Student: The target is an AAA domain-containing protein from Bacilli, a putative AbiEii toxin of a type IV toxin-antitoxin system, or possibly one domain of it: MIGLTERSKDRVETYSGGMKRRINIGVTLLHEPRVLIMDEPTVGIDPQSRNYILEMIRRLNREKDMTILYTSHYMEEVEKLCDRIYIMDHGEIIASGTNQELKNILANNETIRIEVETLYKDFADRLASHDVVQKVTQKGKGYKVIATKGDDLLGDVFELAKRSQTKIIGVAVQTPSLEDVFLHLTGRTLRD

The starting design is a 64-residue minibinder: MAIVFNFRLLPRGGIYPVIMSEDERRELSPEEFDELLRRIARQVLAQEGLDPDADQIVIAPRRR

Folding the sequences together gives this model.
């Protein structure tokens, strides 16, 4: 069932956090629930244990018709695992849909990731003041900008950097992610 | 045979991630967070047309 039986009693003191997580889920399954709720079941564990837990979730759903609800802030995992996604803010469900349906909320938008040599507040303020820019978030040594699609914003970004004495070292234009959708709907980031 | 959209929701399991900020957890005690999870689960289950009895809903032990 949980794949640890033949050696588990000899290795109790060497269990990883991922193995402990798998055992705890396995014990819960002995109750044969119709609905299993898991709180961030893959957080803080090794990639191999993460893959095992994700495959177990798929198997429980497919083979036992079990309904599985789980919390997550890892969008790549969410996008791969399920057909319908729920977004919660302040204890309430505020949006739901397929991966594509949720991304369509920002269908008229694009995401520009900007890497800079030095973070200057003047550049961030100028980006935020641009008329097609909806959100600017600092991320590492740079910014993520959500803006209306179809304008020549990229040229303006370089002009604003020049005026604020900011050296851009990288730029990428992307379609908005589920993380971008969450930020748009809630005004909050998924992680600190 | 026609597919009756609202009456053809036979109870079958699904996988429903709930996306939330890490701040949601930090602001609540473990007991308060369990109550939140059950409340959210009922909202999701209702939207998916599922009505399980309370004893059929189990929260797996949390790591933290």
């Amino acid at each position: 069932m949980i794949g640890l039986t033949e050696r588990s009693k000899d290795r109790v003191e060497t269990y990883s956090g991922g193995m402990k997580r798998r055992i705890n889920i396995g014990v819960t399954l002995l109750h044969e629930p119709r609905v299993l709720i898991m709180d961030e079941p893959t957080v803080g564990i090794d990639p191999q244990s993460r893959n095992y837990i994700l495959e177990m979730i798929r198997r429980l759903n497919r083979e036992k018709d079990m309904t599985i609800l789980y919390t997550s802030h890892y969008m790549e995992e969410v996008e791969k695992l399920c057909d319908r996604i729920y977004i919660m803010d302040h204890g309430e469900i505020i949006a739901s849909g397929t991966n594509q349906e949720l991304k369509n909320i920002l269908a008229n938008n694009e995401t520009i990731r900007i890497e800079v040599e030095t973070l200057y507040k003047d550049f961030a303020d100028r980006l935020a003041s641009h008329d097609v820019v909806q959100k600017v978030t600092q991320k590492g040594k740079g910014y993520k900008v959500i803006a209306t699609k179809g304008d020549d914003l990229l040229g303006d970004v370089f002009e604003l950097a020049k005026r604020s004495q900011t050296k851009i070292i990288g730029v990428a234009v992307q379609t908005p992610s589920l993380e971008d959708v969450f930020l748009h709907l809630t005004g909050r980031t998924l992680r600190d | 045979m026609a597919i009756v959209f609202n009456f053809r929701l036979l109870p079958r399991g699904g996988i429903y991630p709930v996306i939330m900020s890490e701040d949601e957890r930090r602001e609540l005690s473990p007991e308060e967070f369990d109550e939140l999870l059950r409340r959210i689960a009922r909202q999701v289950l209702a939207q998916e047309g599922l009505d399980p009895d309370a004893d059929q809903i189990v929260i797996a032990p949390r790591r933290r």

Where do they meet?

Tutor: The binder's second strand, around residues 15 to 19, pairs with the target's strands at I68–Y70 and Y86–M88, and its third strand runs along target V35–I37. Its first helix faces charged residues, including target D39, E40 and R188, while its second covers target I37, Y86 and I93. Every structure and outcome here is a computed prediction, not a measurement.

Student: What does L45I do to the binder?

Tutor: It scores below the start. Either side chain touches target V35 from the second helix, but binder Y16 loses its backbone hydrogen bond to target Y70. Isoleucine branches close to the backbone and may suit this helix less well.

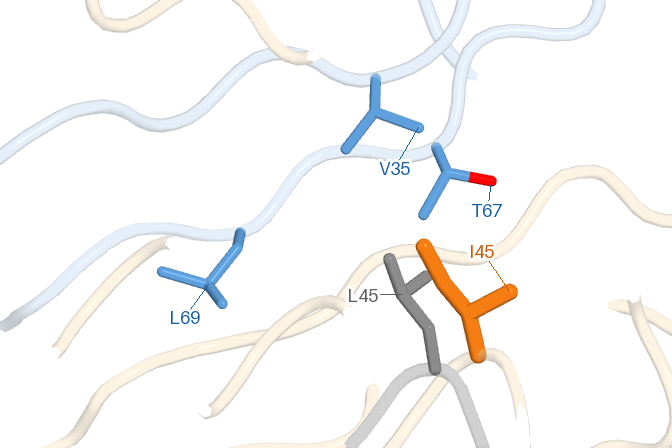
L45I near target V35, T67 and L69, with the old side chain gray, the new one orange and target residues blue. In every panel, a dashed line is a polar contact in that particular model; the text goes by what most predictions agree on, which may be fewer bonds.

Student: And E48D with A60G?

Tutor: The pair ranks lower. Binder E48 forms a salt bridge with target R84 and a hydrogen bond with target Y86, and the shorter aspartate makes neither. At loop position 60, glycine keeps the backbone bond to target I37 but gives up contact with target T28. Either loss could matter.

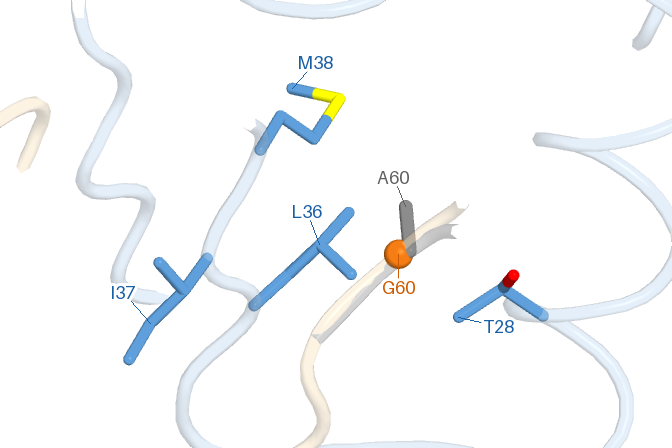
A60G beside target T28, L36, I37 and M38.

Student: How about Y16W and Q56N?

Tutor: Together they are a predicted loss. Binder Y16 rests against target T67, L69, R84 and Y86, with backbone bonds to target I68 and Y70. Tryptophan retains only the Y86 contact, perhaps because it is too bulky. Binder N56 preserves its loop's pairing with target R34 and V35, so position 16 is the likelier cause.

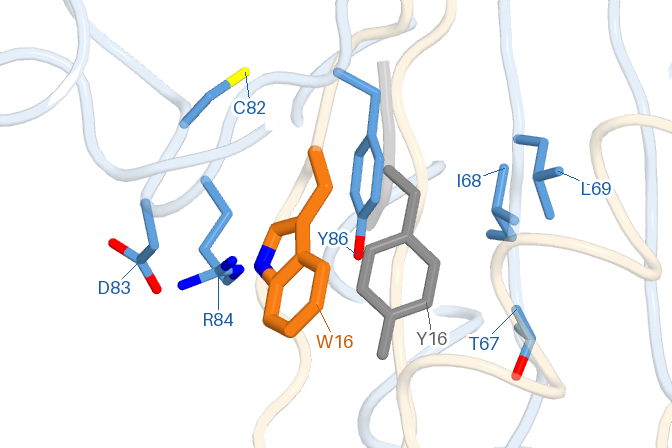
Y16W among target T67, L69, R84 and Y86.

Student: What about G13K?

Tutor: It is predicted to be damaging. The binder loop keeps its backbone hydrogen bond to target N61, and lysine finds no new partner. Glycine may allow a bend that other residues resist, though the contacts don't show this.

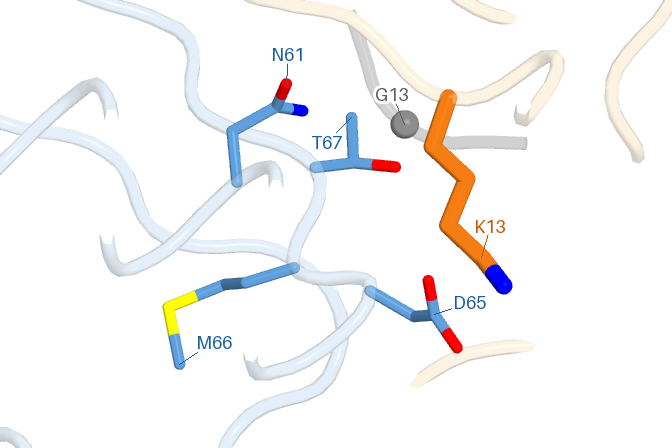
G13K near target N61, D65, M66 and T67.

Student: What happens with E24Y?

Tutor: The ranking is about unchanged, so the start remains the working design. In the first helix, glutamate bridges to target R188 but sits near the similarly charged target D89. Tyrosine gives up both the attraction and the repulsion and lies against target M88, H90 and G91. These effects may cancel.

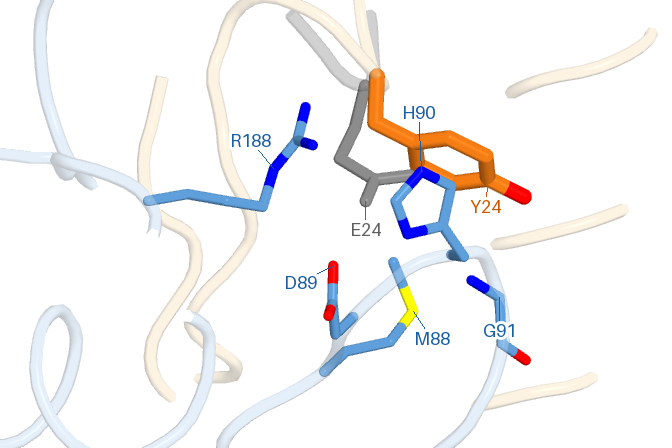
E24Y beside target M88, D89, H90, G91 and R188.

Student: And I19M?

Tutor: It ranks higher and becomes the working design. Isoleucine points from the second strand into a hydrophobic pocket of target M75, I85, I87, F182 and L190. Methionine keeps those contacts and also reaches target L178, suggesting that a longer, flexible chain fills the pocket better.

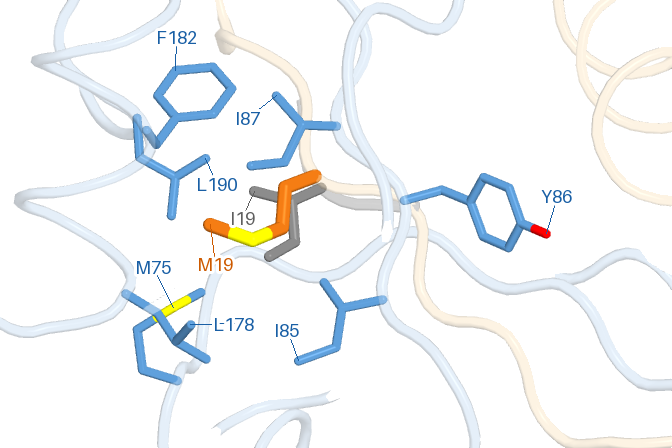
I19M among target M75, I85, I87, L178, F182 and L190.

Student: What about Y16I with R39Q?

Tutor: That design scores far below the working design, and the binder shifts position. Isoleucine loses the tyrosine's contact with target T67 and its backbone pairing with target I68 and Y70. In the second helix, glutamine loses the arginine's salt bridge to target E92 and hydrogen bond to target G91. The substitutions can't be separated, although tryptophan at 16 also loses that pairing.

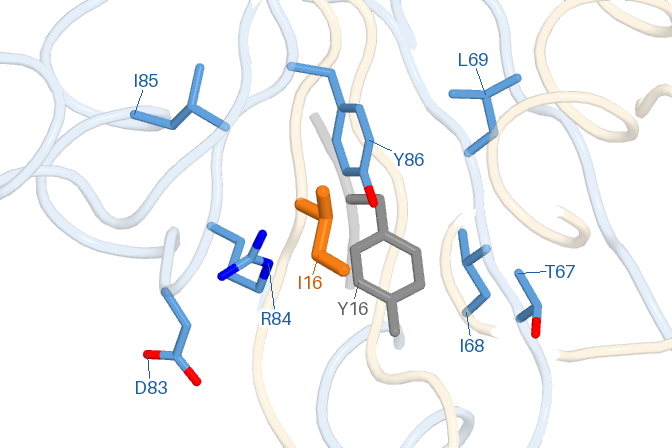
Y16I near target T67, I68, L69, R84 and Y86.

Student: How do R12S and V58L fare?

Tutor: They bring a large predicted loss. Binder loop residue R12 only grazes target N61 and D65, and serine makes no lasting contact. On the third strand, leucine keeps valine's contacts with target T28 and P33 and adds target H31. These modest changes hardly explain the drop, though binder Y16 also loses its backbone bond to target Y70.

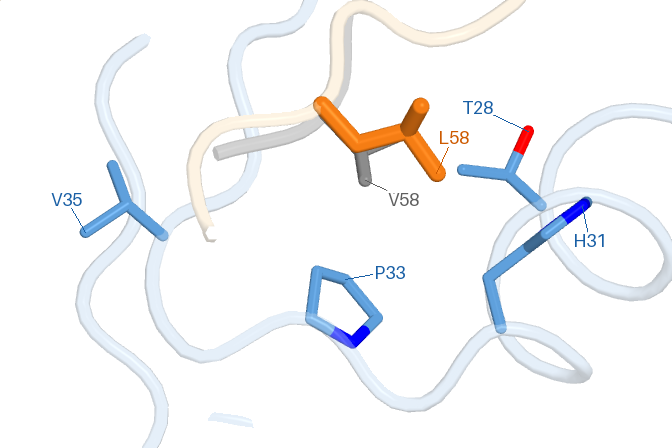
V58L beside target T28, H31, P33 and V35.

Student: And Q47M?

Tutor: It ranks lower. Glutamine, in the second helix, touches target Y86 and hydrogen-bonds to target S96. Methionine keeps Y86 and adds target I93 but cannot make that bond. This edge of the site may prefer a polar group.

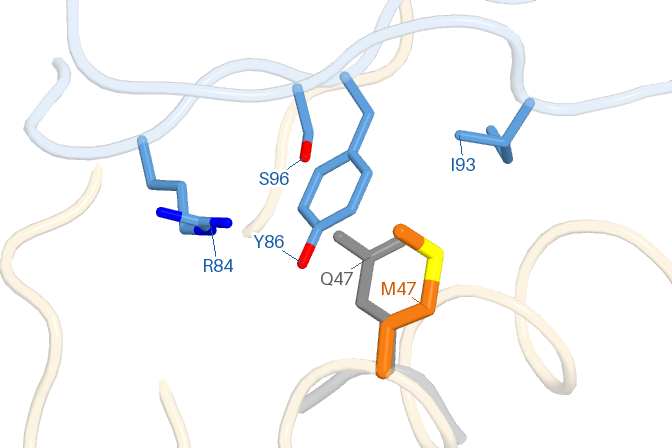
Q47M near target R84, Y86, I93 and S96.

Student: What about G13A with R63A?

Tutor: The combination is predicted to be damaging. Alanine at 13 keeps the bond to target N61 and adds contact with target D65, M66 and T67. Alanine at 63, near the binder's end, removes a positive charge beside target R21. Both look helpful, so the contacts don't explain the result, but G13K also hints that the loop prefers glycine.

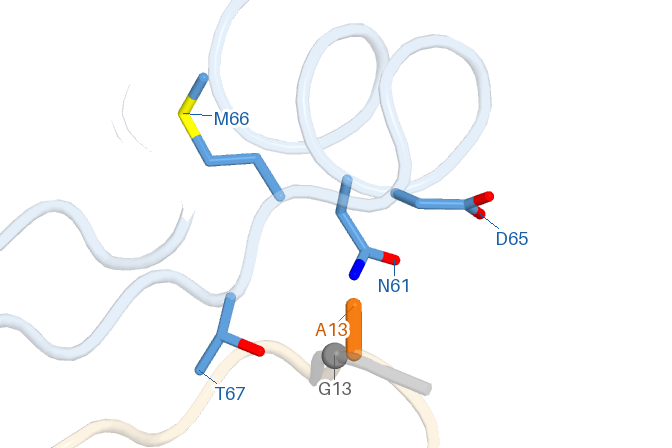
G13A beside target N61, D65, M66 and T67.

Student: What do I15K and E48P do?

Tutor: They rank far lower, and the model cannot place the binder reliably. In the working design, I15 nestles among target I57, N61, Y70 and L81, where lysine would probably bury a charge. Proline at 48 cannot bridge to target R84 and may distort the helix. Either could be enough.

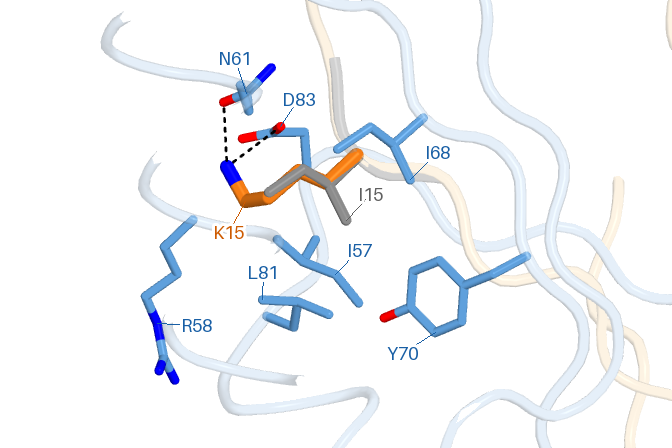
I15K among target I57, N61, Y70 and L81.

Student: And D23N?

Tutor: It scores far below the working design. Aspartate, in the first helix, only brushes target R188 and D192, and asparagine has no consistent partner. Binder M19 loses target L178, but the contacts offer no clear reason for so large a drop.

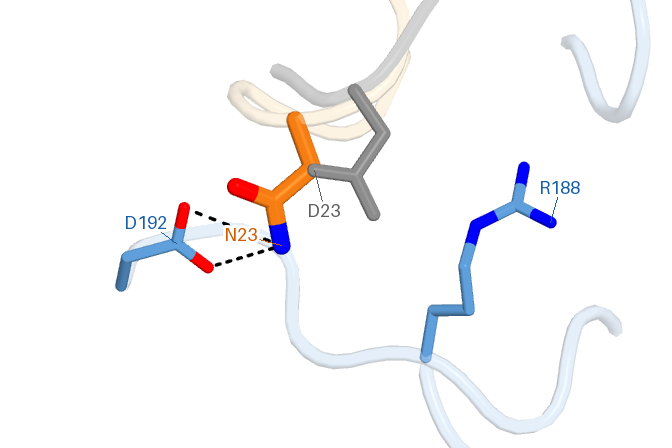
D23N near target R188 and D192.

Student: How about P17L?

Tutor: It is predicted to be advantageous and joins I19M in the working design. Proline contacts target Y70, V78, C82 and I85 from the second strand. Leucine keeps these and reaches target T71, S72 and M75. Unlike proline, it has a backbone NH, and a new backbone bond to target R84 appears. Fuller packing and better strand pairing probably both help.

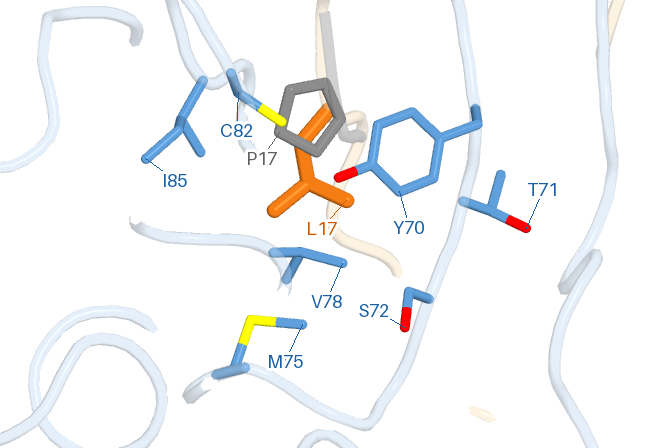
P17L among target Y70, T71, S72, M75, V78, C82 and I85.

Student: What happens with M20F and Q47H?

Tutor: The pair is a predicted gain, and both are carried forward. Just past the second strand, methionine touches target M88, while phenylalanine adds target T71 and H73, with a backbone bond to H73. Histidine at 47 stays polar and, like glutamine, rests on target Y86. The binder's first strand also gains backbone pairing with target I94 and S96. Neither substitution can be credited alone.

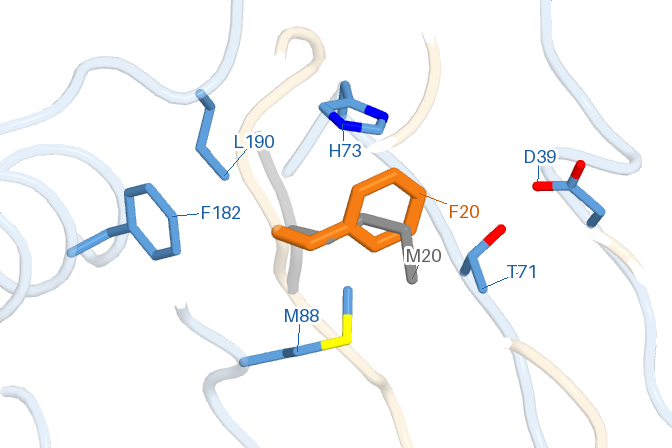
M20F near target T71, H73 and M88.

Student: And F5L?

Tutor: It is predicted to be tolerated, ranking about level, so the working design keeps F5. This first-strand phenylalanine has a backbone bond to target S96 and lies against target G97, E101, L102 and I105. Leucine merely skims target R84 and S96, which suggests that the ring's contacts contribute little.

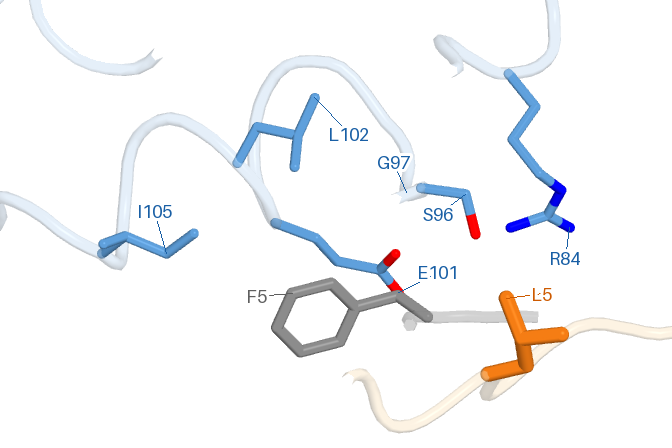
F5L near target S96, G97, E101, L102 and I105.

Student: Which design is best overall?

Tutor: The one carrying P17L, I19M, M20F and Q47H. It ranks far above the start, with a confidently predicted interface: MAIVFNFRLLPRGGIYLVMFSEDERRELSPEEFDELLRRIARQVLAHEGLDPDADQIVIAPRRR

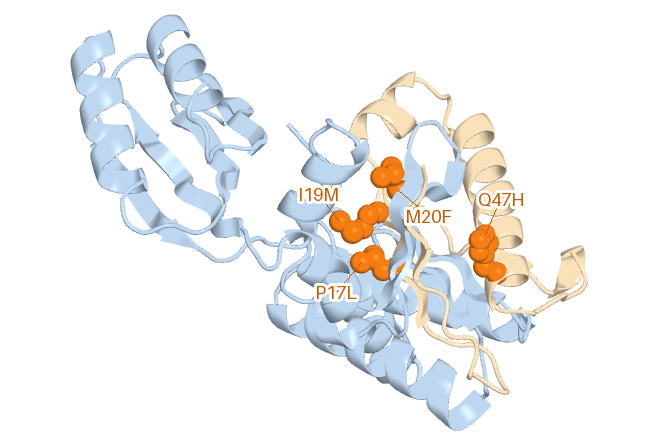
The whole final complex, with the target pale blue, the binder pale orange and side chains that differ from the start as orange spheres.

Student: What does this target want from a binder?

Tutor: The predictions favor a strand that pairs with the target's backbone at I68–Y70 and R84–M88 while filling the neighboring hydrophobic pockets. The clearest support is for leucine at binder position 17 and methionine at 19, each tested alone. With less certainty, they favor isoleucine at 15, tyrosine at 16, and phenylalanine at 20 together with histidine at 47. Around that core, they favor glycine at 13, aspartate at 23, leucine at 45 and a glutamate at 48 that reaches target R84. Positions 5 and 24 appear more forgiving.

They disfavor methionine at 47 and, judging from paired substitutions, a charge at 15, a shorter acid or proline at 48, and changes that loosen the pairing at 16. Extra contacts alone do not guarantee a predicted gain.